The target was a response regulatory domain-containing protein from Bacteroidota.

Target sequence: MNARKKILVVDDNSIHLFLIQSILLDKNYDVTVADHPQKAVELVKQNEYHLIILDIMMPDMDGFQFLDFKNTLELNKNTPVIIVSAKTDSWSIKSAFDKGASDYITKPIENEIVVRKVRDILRKH

Starting nanobody binder, numbered sequentially like the target: QVQLVESGGGLVQAGGSLRLSCAASGFTLSSYLAAWYRQAPGKEREWVAAISSKGGRTKYADSVKGRFTISRDNAKNTVYLQMNSLKPEDTAVYYCYVIGSEEYWGQGTQVTVSA

Here is the predicted structure of the unmutated complex.
């Protein structure tokens, strides 16, 4: 495969977006960012992604509502999703997987964890 | 003990320049994204500029683009904010912030720009 893998990162915190974007661009991925849920909705309707990295704590839209919406779309219904969250308890993590997340990254965001989890997800697909 | 210490603030006339420094101790900055925030009286703290851990990527708030430059010297464990063409509306307490395996905030340094 010669084309770069396309990754969408969704988070309303511009510093977290910049951090994840910078980590992934350094690994030569094709990275699109969305800083609010409405932009993310438009992007997944019009573009196919290999991976979505999604913060579930957005003020205008619950990240799980976005995940449910994505799963109704032909274009991205099978696209894996990594959830990013400050919550570390086993109940929150289990809930994310029960709702269709493919993996989970806890905050604070660490370079090596992002790189490894993204690589591992993309190898499976 | 982990610390971020800002310095270089002060009083300056509009149109002038200041350079802020943020020195880290107790940990190594080279694996951390760094940013500057500011908080004017009666306003919420706002992001100003950010720089990736290796320094190859920067991002600025629209209000400071072209006037402010963030940089870092990882060998000196220090982040900088060069502020040129200062305006009275730049008056604020400026905070250093870093994020990596942990998150840290500095105590802040006052910048006052007189008309």
């Amino acid at each position: 495969m010669n084309a770069r893998k396309k990754i969408l990162v969704v988070d309303d915190n511009s510093i977290h977006l910049f951090l994840i974007q910078s980590i992934l661009l350094d690994k030569n991925y094709d990275v699109t960012v969305a800083d609010h849920p409405q932009k993310a909705v438009e992007l997944v309707k019009q573009n196919e992604y290999h991976l979505i990295i999604l913060d579930i704590m957005m003020p205008d839209m619950d990240g799980f509502q976005f995940l449910d919406f994505k799963n109704t779309l032909e274009l991205n219904k099978n696209t894996p999703v990594i959830i990013v969250s400050a919550k570390t308890d086993s109940w929150s993590i289990k809930s994310a997987f029960d709702k269709g997340a493919s993996d989970y990254i806890t905050k604070p965001i660490e370079n090596e964890i992002v790189v490894r989890k993204v690589r591992d997800i993309l190898r499976k697909h | 003990q982990v610390q971020l210490v800002e310095s270089g603030g002060g009083l300056v006339q509009a149109g002038g320049s200041l350079r802020l420094s943020c020195a880290a101790s107790g940990f190594t900055l080279s694996s951390y994204l760094a940013a500057w925030y500011r908080q004017a009286p009666g306003k919420e703290r706002e992001w100003v500029a950010a720089i990736s851990s290796k320094g190859g990527r920067t991002k600025y708030a629209d209000s400071v683009k072209g006037r402010f430059t963030i940089s870092r010297d990882n060998a000196k464990n220090t982040v900088y904010l060069q502020m040129n063409s200062l305006k009275p509306e730049d008056t604020a307490v400026y905070y250093c912030y870093v994020i990596g395996s942990e998150e840290y905030w500095g105590q802040g340094t006052q910048v006052t720009v007189s008309a």

Every structure and every effect on binding described here was computed, not measured.

## Design 1: Lys59His/Gly100His

With Lys59His/Gly100His in place, binding was expected to fall far below that of the starting nanobody, which remained the parent. Lys59, in the binder's CDR2, had rested against target Phe18, while Gly100, in CDR3, had grazed the target's Pro108–Glu110 loop. The variant could not be placed reliably on the target. A rigid ring may have fitted poorly at either site, but the two effects could not be separated.

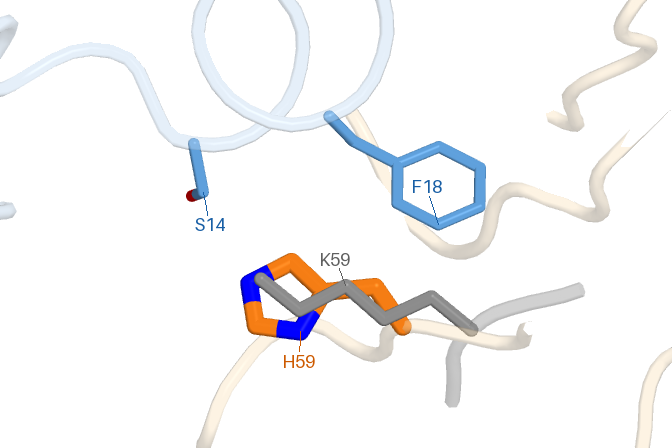
Lys59His near target Ser14 and Phe18, with the old side chain in gray, the new one in orange and target residues in blue. These views use one predicted model apiece and draw its polar contacts as dashes; a bond that most other predictions lack is treated as absent in the text.

## Design 2: Ser101Gly

Ser101Gly improved predicted binding. In the parent, this CDR3 serine lay against target Glu110. Glycine instead made a backbone-to-backbone hydrogen bond with target Ile109, and binder Glu103 settled against target Pro108. Removing the side chain probably let the two main chains approach more closely. This design became the parent.

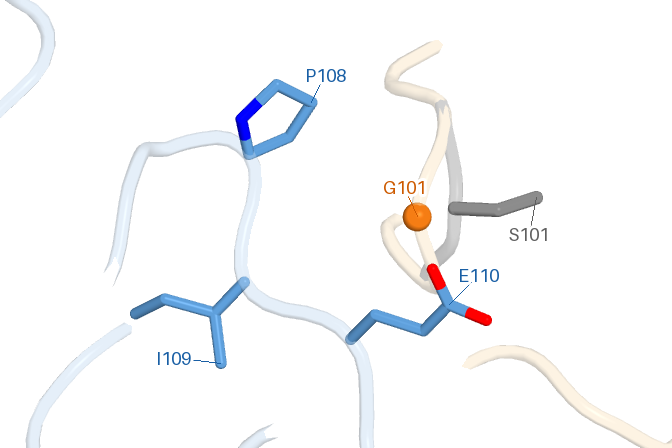
Ser101Gly with target Pro108, Ile109 and Glu110.

## Design 3: Glu103Met

Predicted binding strength for Glu103Met was far lower than for the parent. The CDR3 glutamate had leaned on target Pro108, and with methionine no dependable binding arrangement emerged. A nonpolar side chain might seem a natural partner for proline, so that contact alone did not explain the loss. The parent kept Glu103.

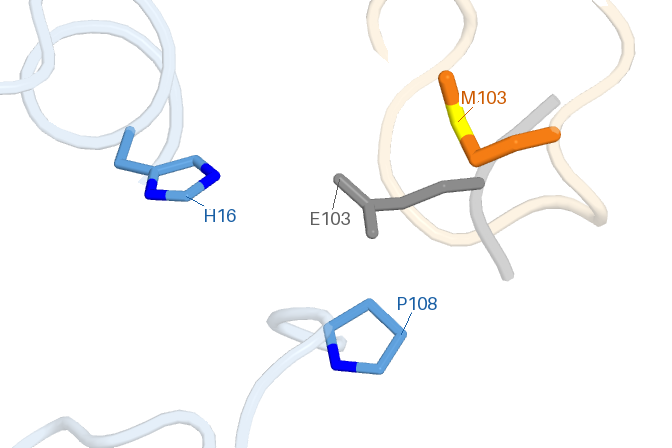
Glu103Met laid onto the parent's pose, with target His16 and Pro108.

## Design 4: Ala50Asp/Ile99Trp

The Ala50Asp/Ile99Trp pair severely compromised predicted affinity, leaving no trustworthy model of the complex. Ala50 in CDR2 had sat against target Phe18, and Ile99 in CDR3 against target Leu19 and Pro108. Aspartate would put a charge beside an aromatic ring, and tryptophan would need much more room than isoleucine. Either could have spoiled these nonpolar contacts, and neither was kept.

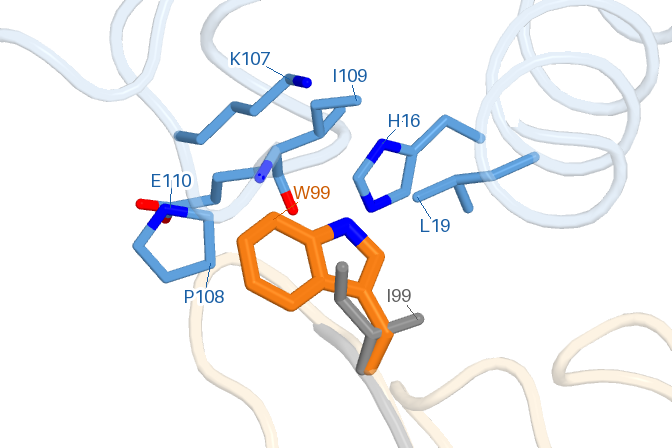
Ile99Trp laid onto the parent's pose, with target His16, Leu19 and Lys107 through Glu110.

## Design 5: Arg57Thr

Modelled binding after Arg57Thr was much worse than the parent's. This CDR2 arginine had stretched across Phe18, Ser22 and Leu25 on a target helix and formed a salt bridge with target Asp26. The threonine variant had no reliable placement. Short and uncharged, threonine presumably replaced neither the long packing surface nor the charged tip, and Arg57 stayed.

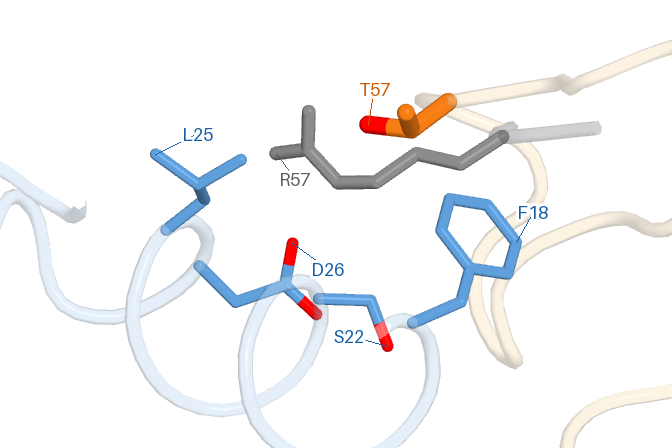
Arg57Thr with target Phe18, Ser22, Leu25 and Asp26.

## Design 6: Leu33Glu/Ser52Asn

One would have expected Leu33Glu/Ser52Asn to bind far more weakly than the parent. Leu33 in CDR1 had nestled against target Phe18 and Leu19, whereas Ser52 in CDR2 had only brushed target Phe18 and Ser22. The variant's position on the target was left uncertain. Burying a carboxylate among hydrophobic residues is costly, making glutamate the likelier cause, although it was not tested alone. Both swaps were dropped.

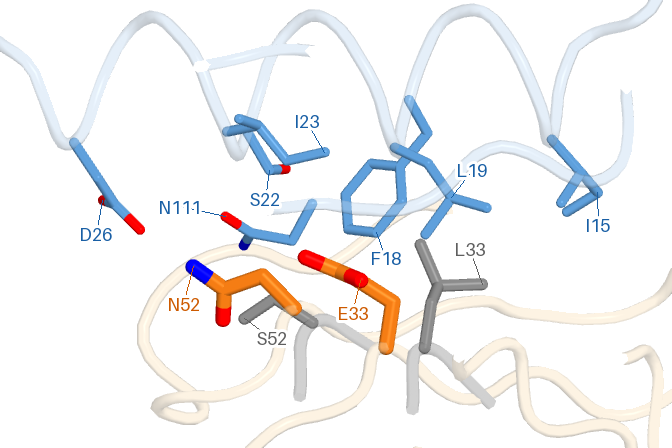
Leu33Glu/Ser52Asn with nearby target residues, including Phe18, Leu19 and Ser22.

## Design 7: Tyr97Val/Gly100Ala

Once Tyr97Val/Gly100Ala was introduced, binding was expected to decrease sharply. In CDR3, Tyr97 had lightly touched target Ile15 and His16, and Gly100 target Ile109. Neither replacement kept a steady contact. Binder Ile99 also left target Leu19, Glu103 left target Pro108, and Gly101 lost its hydrogen bond to target Ile109. Such widespread losses suggested that one or both swaps had displaced CDR3, and the parent was retained.

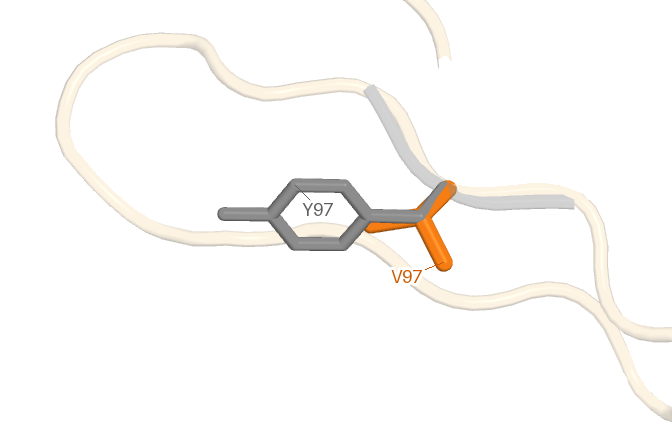
Tyr97Val, with the old binder laid onto the new pose and no target residue close enough to draw.

## Design 8: Gly56Asp/Glu102Lys

For Gly56Asp/Glu102Lys, predicted binding improved. Gly56 in CDR2 had made no steady contact, and its replacement lay near target Asp26, an ordinarily unfavorable pairing of like charges. In CDR3, Glu102 had skimmed target Pro108, while lysine made no lasting contact.

The gains appeared elsewhere: the backbone of binder Ser31 hydrogen-bonded to target Asn111, and binder Lys54 formed a salt bridge with target Asp26. The benefit therefore seemed indirect and could not be credited to either swap. Both were carried into the new parent.

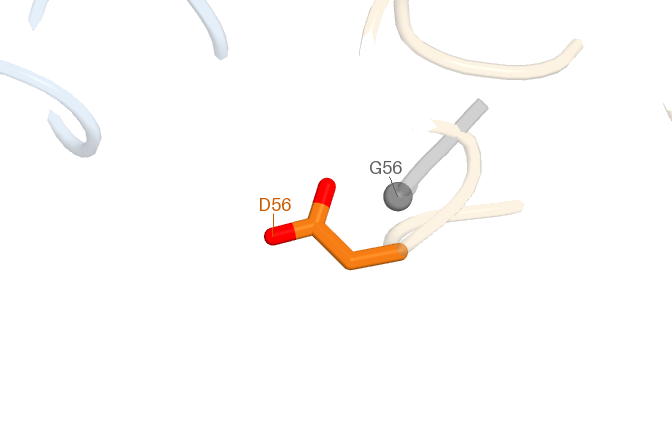
Gly56Asp, with no target residue close enough to draw.

## Design 9: Ile99His

Binding strength for Ile99His was computed to be far lower than for the parent. Isoleucine had packed against target Leu19. Histidine kept that contact, reached target Pro108 and Ile109, and hydrogen-bonded to the Ile109 backbone. However, the binder lost the links from Ser31 to target Asn111, Lys54 to target Asp26 and Glu103 to target Pro108. The polar ring apparently gained local contacts at the expense of the wider fit, and Ile99 stayed.

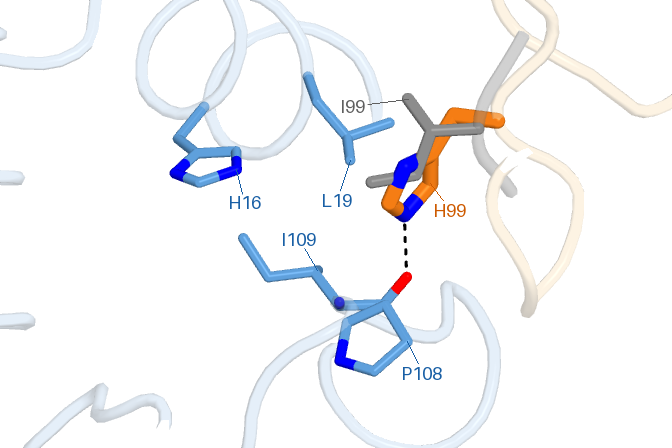
Ile99His with target His16, Leu19, Pro108 and Ile109.

## Design 10: Leu33Tyr/Tyr97Ile

The Leu33Tyr/Tyr97Ile swaps greatly reduced predicted affinity. Unlike leucine, Tyr33 missed target Phe18, lying instead on Leu19, Ser22 and Ile23 and hydrogen-bonding to Asp26 and the Ser22 backbone. Ile97 gave up the tyrosine's faint contact with target Ile15.

Binder Arg57 gained hydrogen bonds to target Ser22, and Gly100 a backbone bond with target Asn111, but the Ser31 hydrogen bond and Lys54 salt bridge disappeared. The new polar contacts may have been a poor trade for these and for the packing on Phe18. Neither swap was kept.

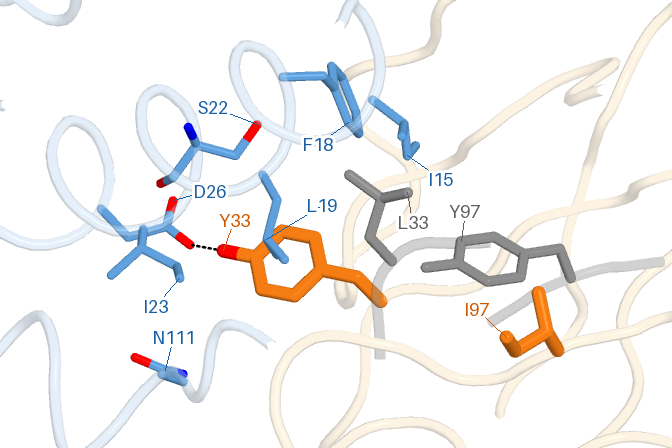
Leu33Tyr/Tyr97Ile with nearby target residues, including Ile15, Phe18, Leu19, Ser22 and Asp26.

## Design 11: Ile51Met/Gly101Ile

After Ile51Met/Gly101Ile, modelled binding was far worse than the parent's. Position 51 in CDR2 only grazed target Phe18 with either side chain. Gly101, which in this parent merely brushed target Ile109 and Glu110, gave way to an isoleucine with no steady contact. Binder Trp47, in the framework, lost target Ser14, and the Ser31 and Lys54 links broke again. Bulk at position 101 was a plausible but unproven cause, and the pair was discarded.

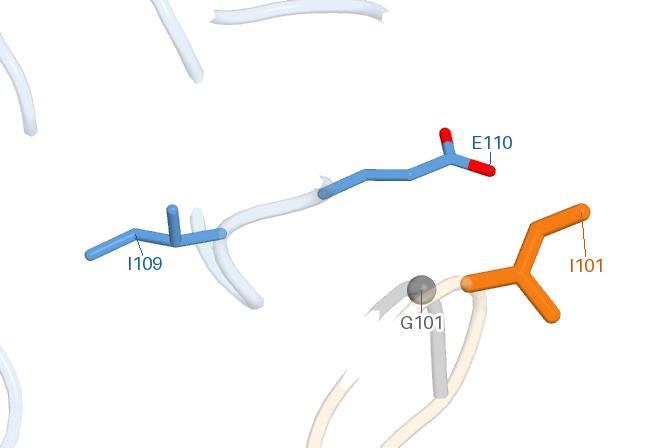
Gly101Ile with target Ile109 and Glu110.

## Design 12: Ser31Val

One would have expected Ser31Val to bind more tightly than the parent. This CDR1 residue hydrogen-bonded to target Asn111 through its backbone, so the bond survived removal of the serine hydroxyl. Binder Gly100 also gained a backbone-to-backbone hydrogen bond with Asn111. Branched valine may have steadied CDR1 and the neighboring CDR3 without adding a contact of its own. The design became the parent.

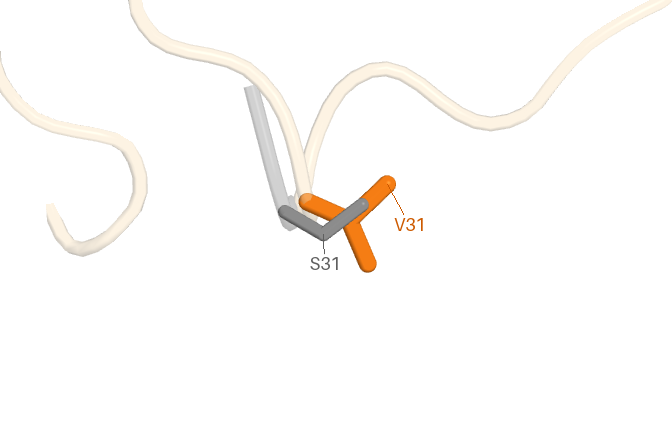
Ser31Val, with no target residue close enough to draw.

## Design 13: Ile99His

When Ile99His was tried in the Val31 parent, binding was expected to drop steeply. Histidine again preserved isoleucine's contact with target Leu19 and added packing and a hydrogen bond at target Ile109. Yet binder Val31 and Gly100 lost their bonds to target Asn111, and framework Tyr37 parted from target Ile15. The same result in two backgrounds strengthened the case for keeping an aliphatic side chain here.

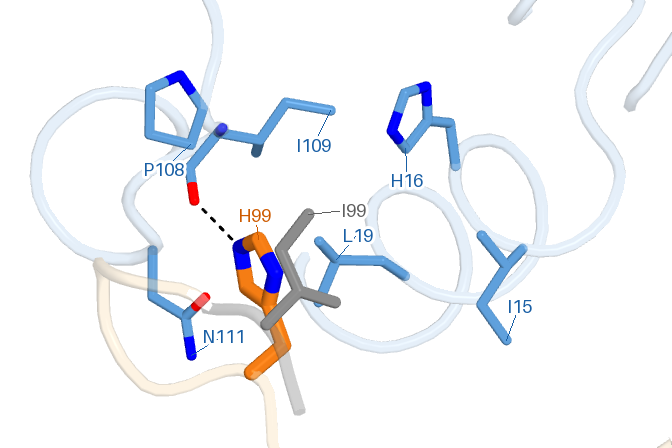
Ile99His with nearby target residues, including Ile15, Leu19, Ile109 and Asn111.

## Design 14: Arg57Tyr/Lys102Ser

With Arg57Tyr/Lys102Ser, predicted binding suffered badly. Tyrosine still covered target Phe18 and Leu25 but lacked arginine's contact with Ser22 and its salt bridge to Asp26. Position 102 had no steady contact before or after. Binder Gly101 regained its bond to target Ile109, while Gly100 lost its bond to target Asn111 and Trp47 left target Ser14. The missing salt bridge probably contributed, though Lys102Ser could not be excluded. The parent was unchanged.

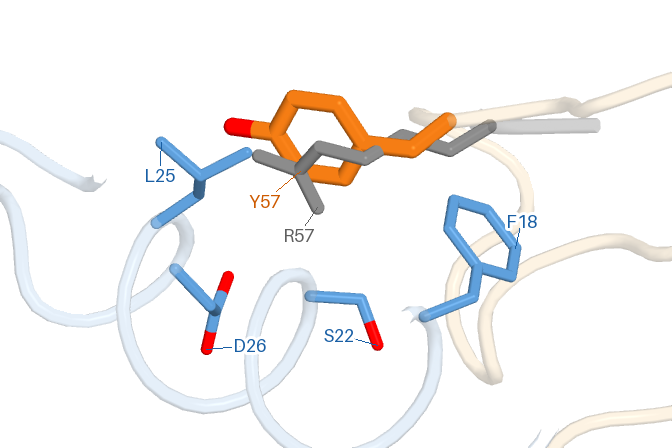
Arg57Tyr with target Phe18, Ser22, Leu25 and Asp26.

## Design 15: Arg57Lys

Predicted binding strength for Arg57Lys was lower than for the parent, though the fall was less severe than with threonine or tyrosine. Lysine reproduced the packing on target Phe18, Ser22 and Leu25 and the salt bridge with Asp26. Even so, binder Val31 and Gly100 released target Asn111, while Gly101 bonded to target Ile109. Length and positive charge apparently did only part of the job, with arginine's broader, flat tip perhaps setting the binder's position. Arg57 was retained.

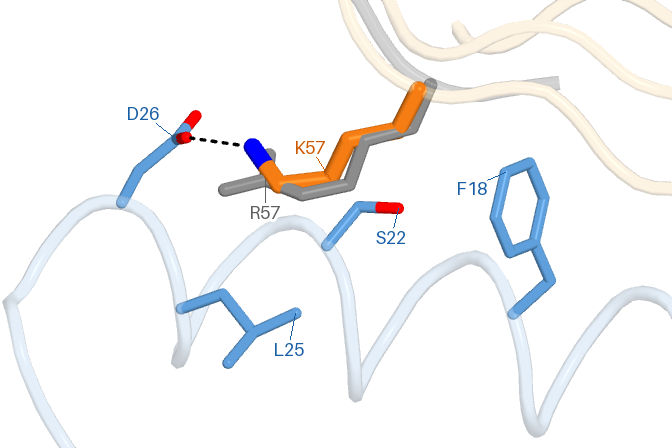
Arg57Lys with target Phe18, Ser22, Leu25 and Asp26.

## Design 16: Val31Phe/Ile99Pro

Together, Val31Phe/Ile99Pro cut predicted affinity drastically and gave no credible pose. Val31 had supplied a backbone bond to target Asn111, and Ile99 had packed on target Leu19. Proline could have distorted CDR3 immediately before Gly100, or phenylalanine could have crowded CDR1. The pair did not distinguish these possibilities and was set aside.

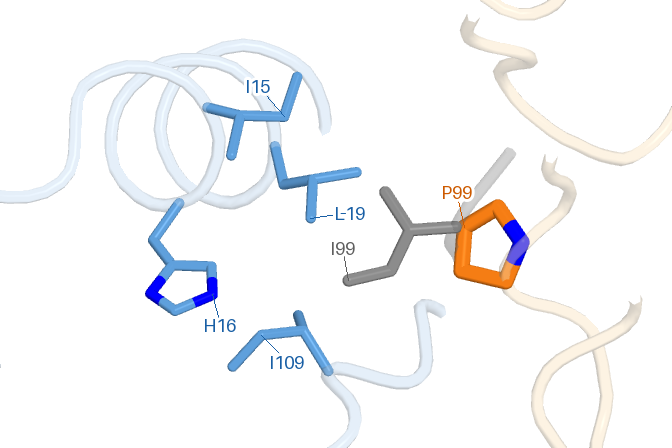
Ile99Pro with target Ile15, His16, Leu19 and Ile109.

## Design 17: Lys59Ala

Computed binding after Lys59Ala was much poorer than the parent's. Alanine still touched target Phe18, but binder Val31 and Gly100 lost their bonds to target Asn111, and Gly101 bonded to target Ile109 instead. Lysine's long, flexible chain may have supported the binder against Phe18 in a way that a methyl group could not. Lys59 stayed.

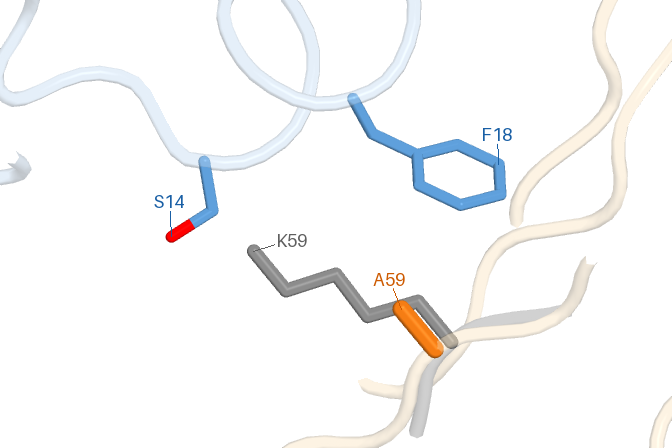
Lys59Ala with target Ser14 and Phe18.

## Design 18: Gly101Asp

One would have expected Gly101Asp to bind much more weakly than the parent. Glycine had lightly skirted target Pro108, Ile109 and Glu110, whereas aspartate pressed against Glu110. The binder lost its Val31 and Gly100 bonds to target Asn111 and its Glu103 contact with target Pro108. Like charges may have added strain, but the results with serine and isoleucine suggested that simply having a side chain was unfavorable. Gly101 was kept.

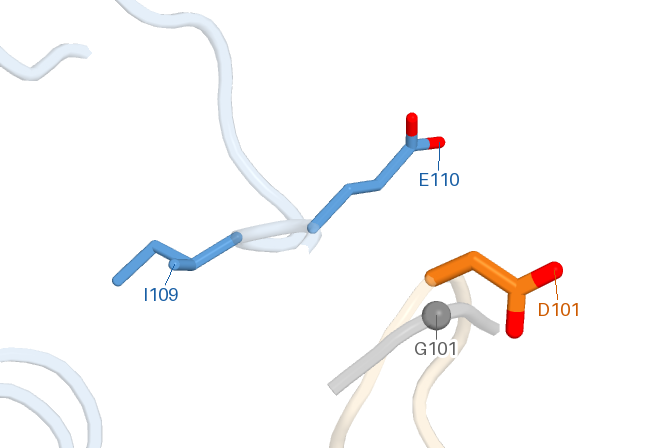
Gly101Asp with target Ile109 and Glu110.

## Design 19: Leu33Val/Lys54Pro

With Leu33Val/Lys54Pro, binding was expected to decrease greatly. Valine still met target Phe18 and Leu19. Lys54, in CDR2, only grazed target Asp26 in this parent, as did its replacement. The bond from binder Val31 to target Asn111 was lost, but the contacts said little about why. Valine may have filled the space less well, or proline may have reshaped CDR2. Neither was adopted.

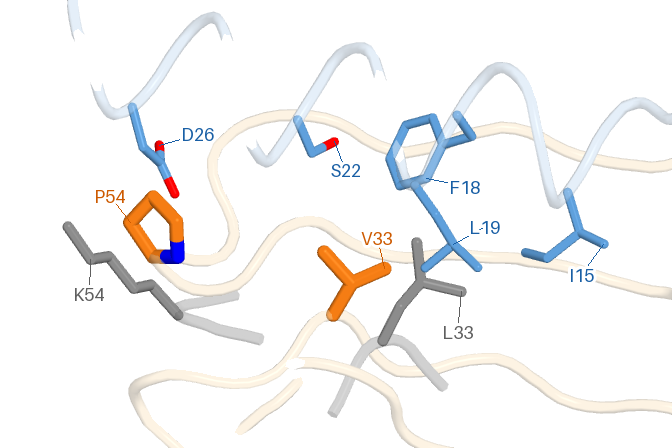
Leu33Val/Lys54Pro with target Ile15, Phe18, Leu19, Ser22 and Asp26.

## The resulting binder

Design 12 was the best overall, carrying Ser31Val/Gly56Asp/Ser101Gly/Glu102Lys. It was predicted to bind far better than the starting nanobody, with a confidently modelled interface.

Final sequence: QVQLVESGGGLVQAGGSLRLSCAASGFTLSVYLAAWYRQAPGKEREWVAAISSKGDRTKYADSVKGRFTISRDNAKNTVYLQMNSLKPEDTAVYYCYVIGGKEYWGQGTQVTVSA

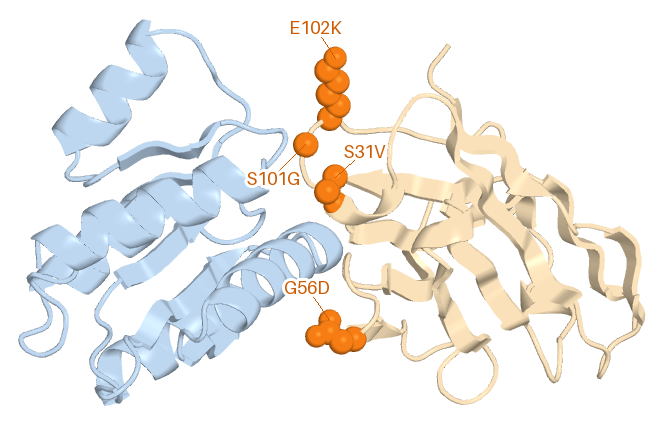
The final complex, with the target in pale blue, the binder in pale orange and side chains that differ from the start as orange spheres.

## What the target wanted

The predictions favored close, largely nonpolar packing along the target helix. Binder Tyr37 and Trp47 covered target Ile15, although neither was varied. Leu33, Ala50 and the long side chain of Lys59 gathered around target Phe18, while Leu33 and Ile99 met target Leu19. Position 57 was best served by arginine, which combined packing along the helix with a salt bridge to target Asp26.

Around target Pro108–Asn111, the predictions favored backbone access: valine at binder position 31 and glycine at 100 for hydrogen bonds to Asn111, glycine at 101 beside the loop, and glutamate at 103 against Pro108. Asp56 and Lys102 were supported only as a pair.

Swaps to avoid included histidine at 99, methionine at 103, side chains at 101 and shorter residues at 57 or 59. Acidic residues beside target Phe18 and replacements of Leu33, Tyr97 or Gly100 also fared poorly, though only in paired swaps. Extra local contacts did not improve predicted binding when they came at the cost of the fit elsewhere.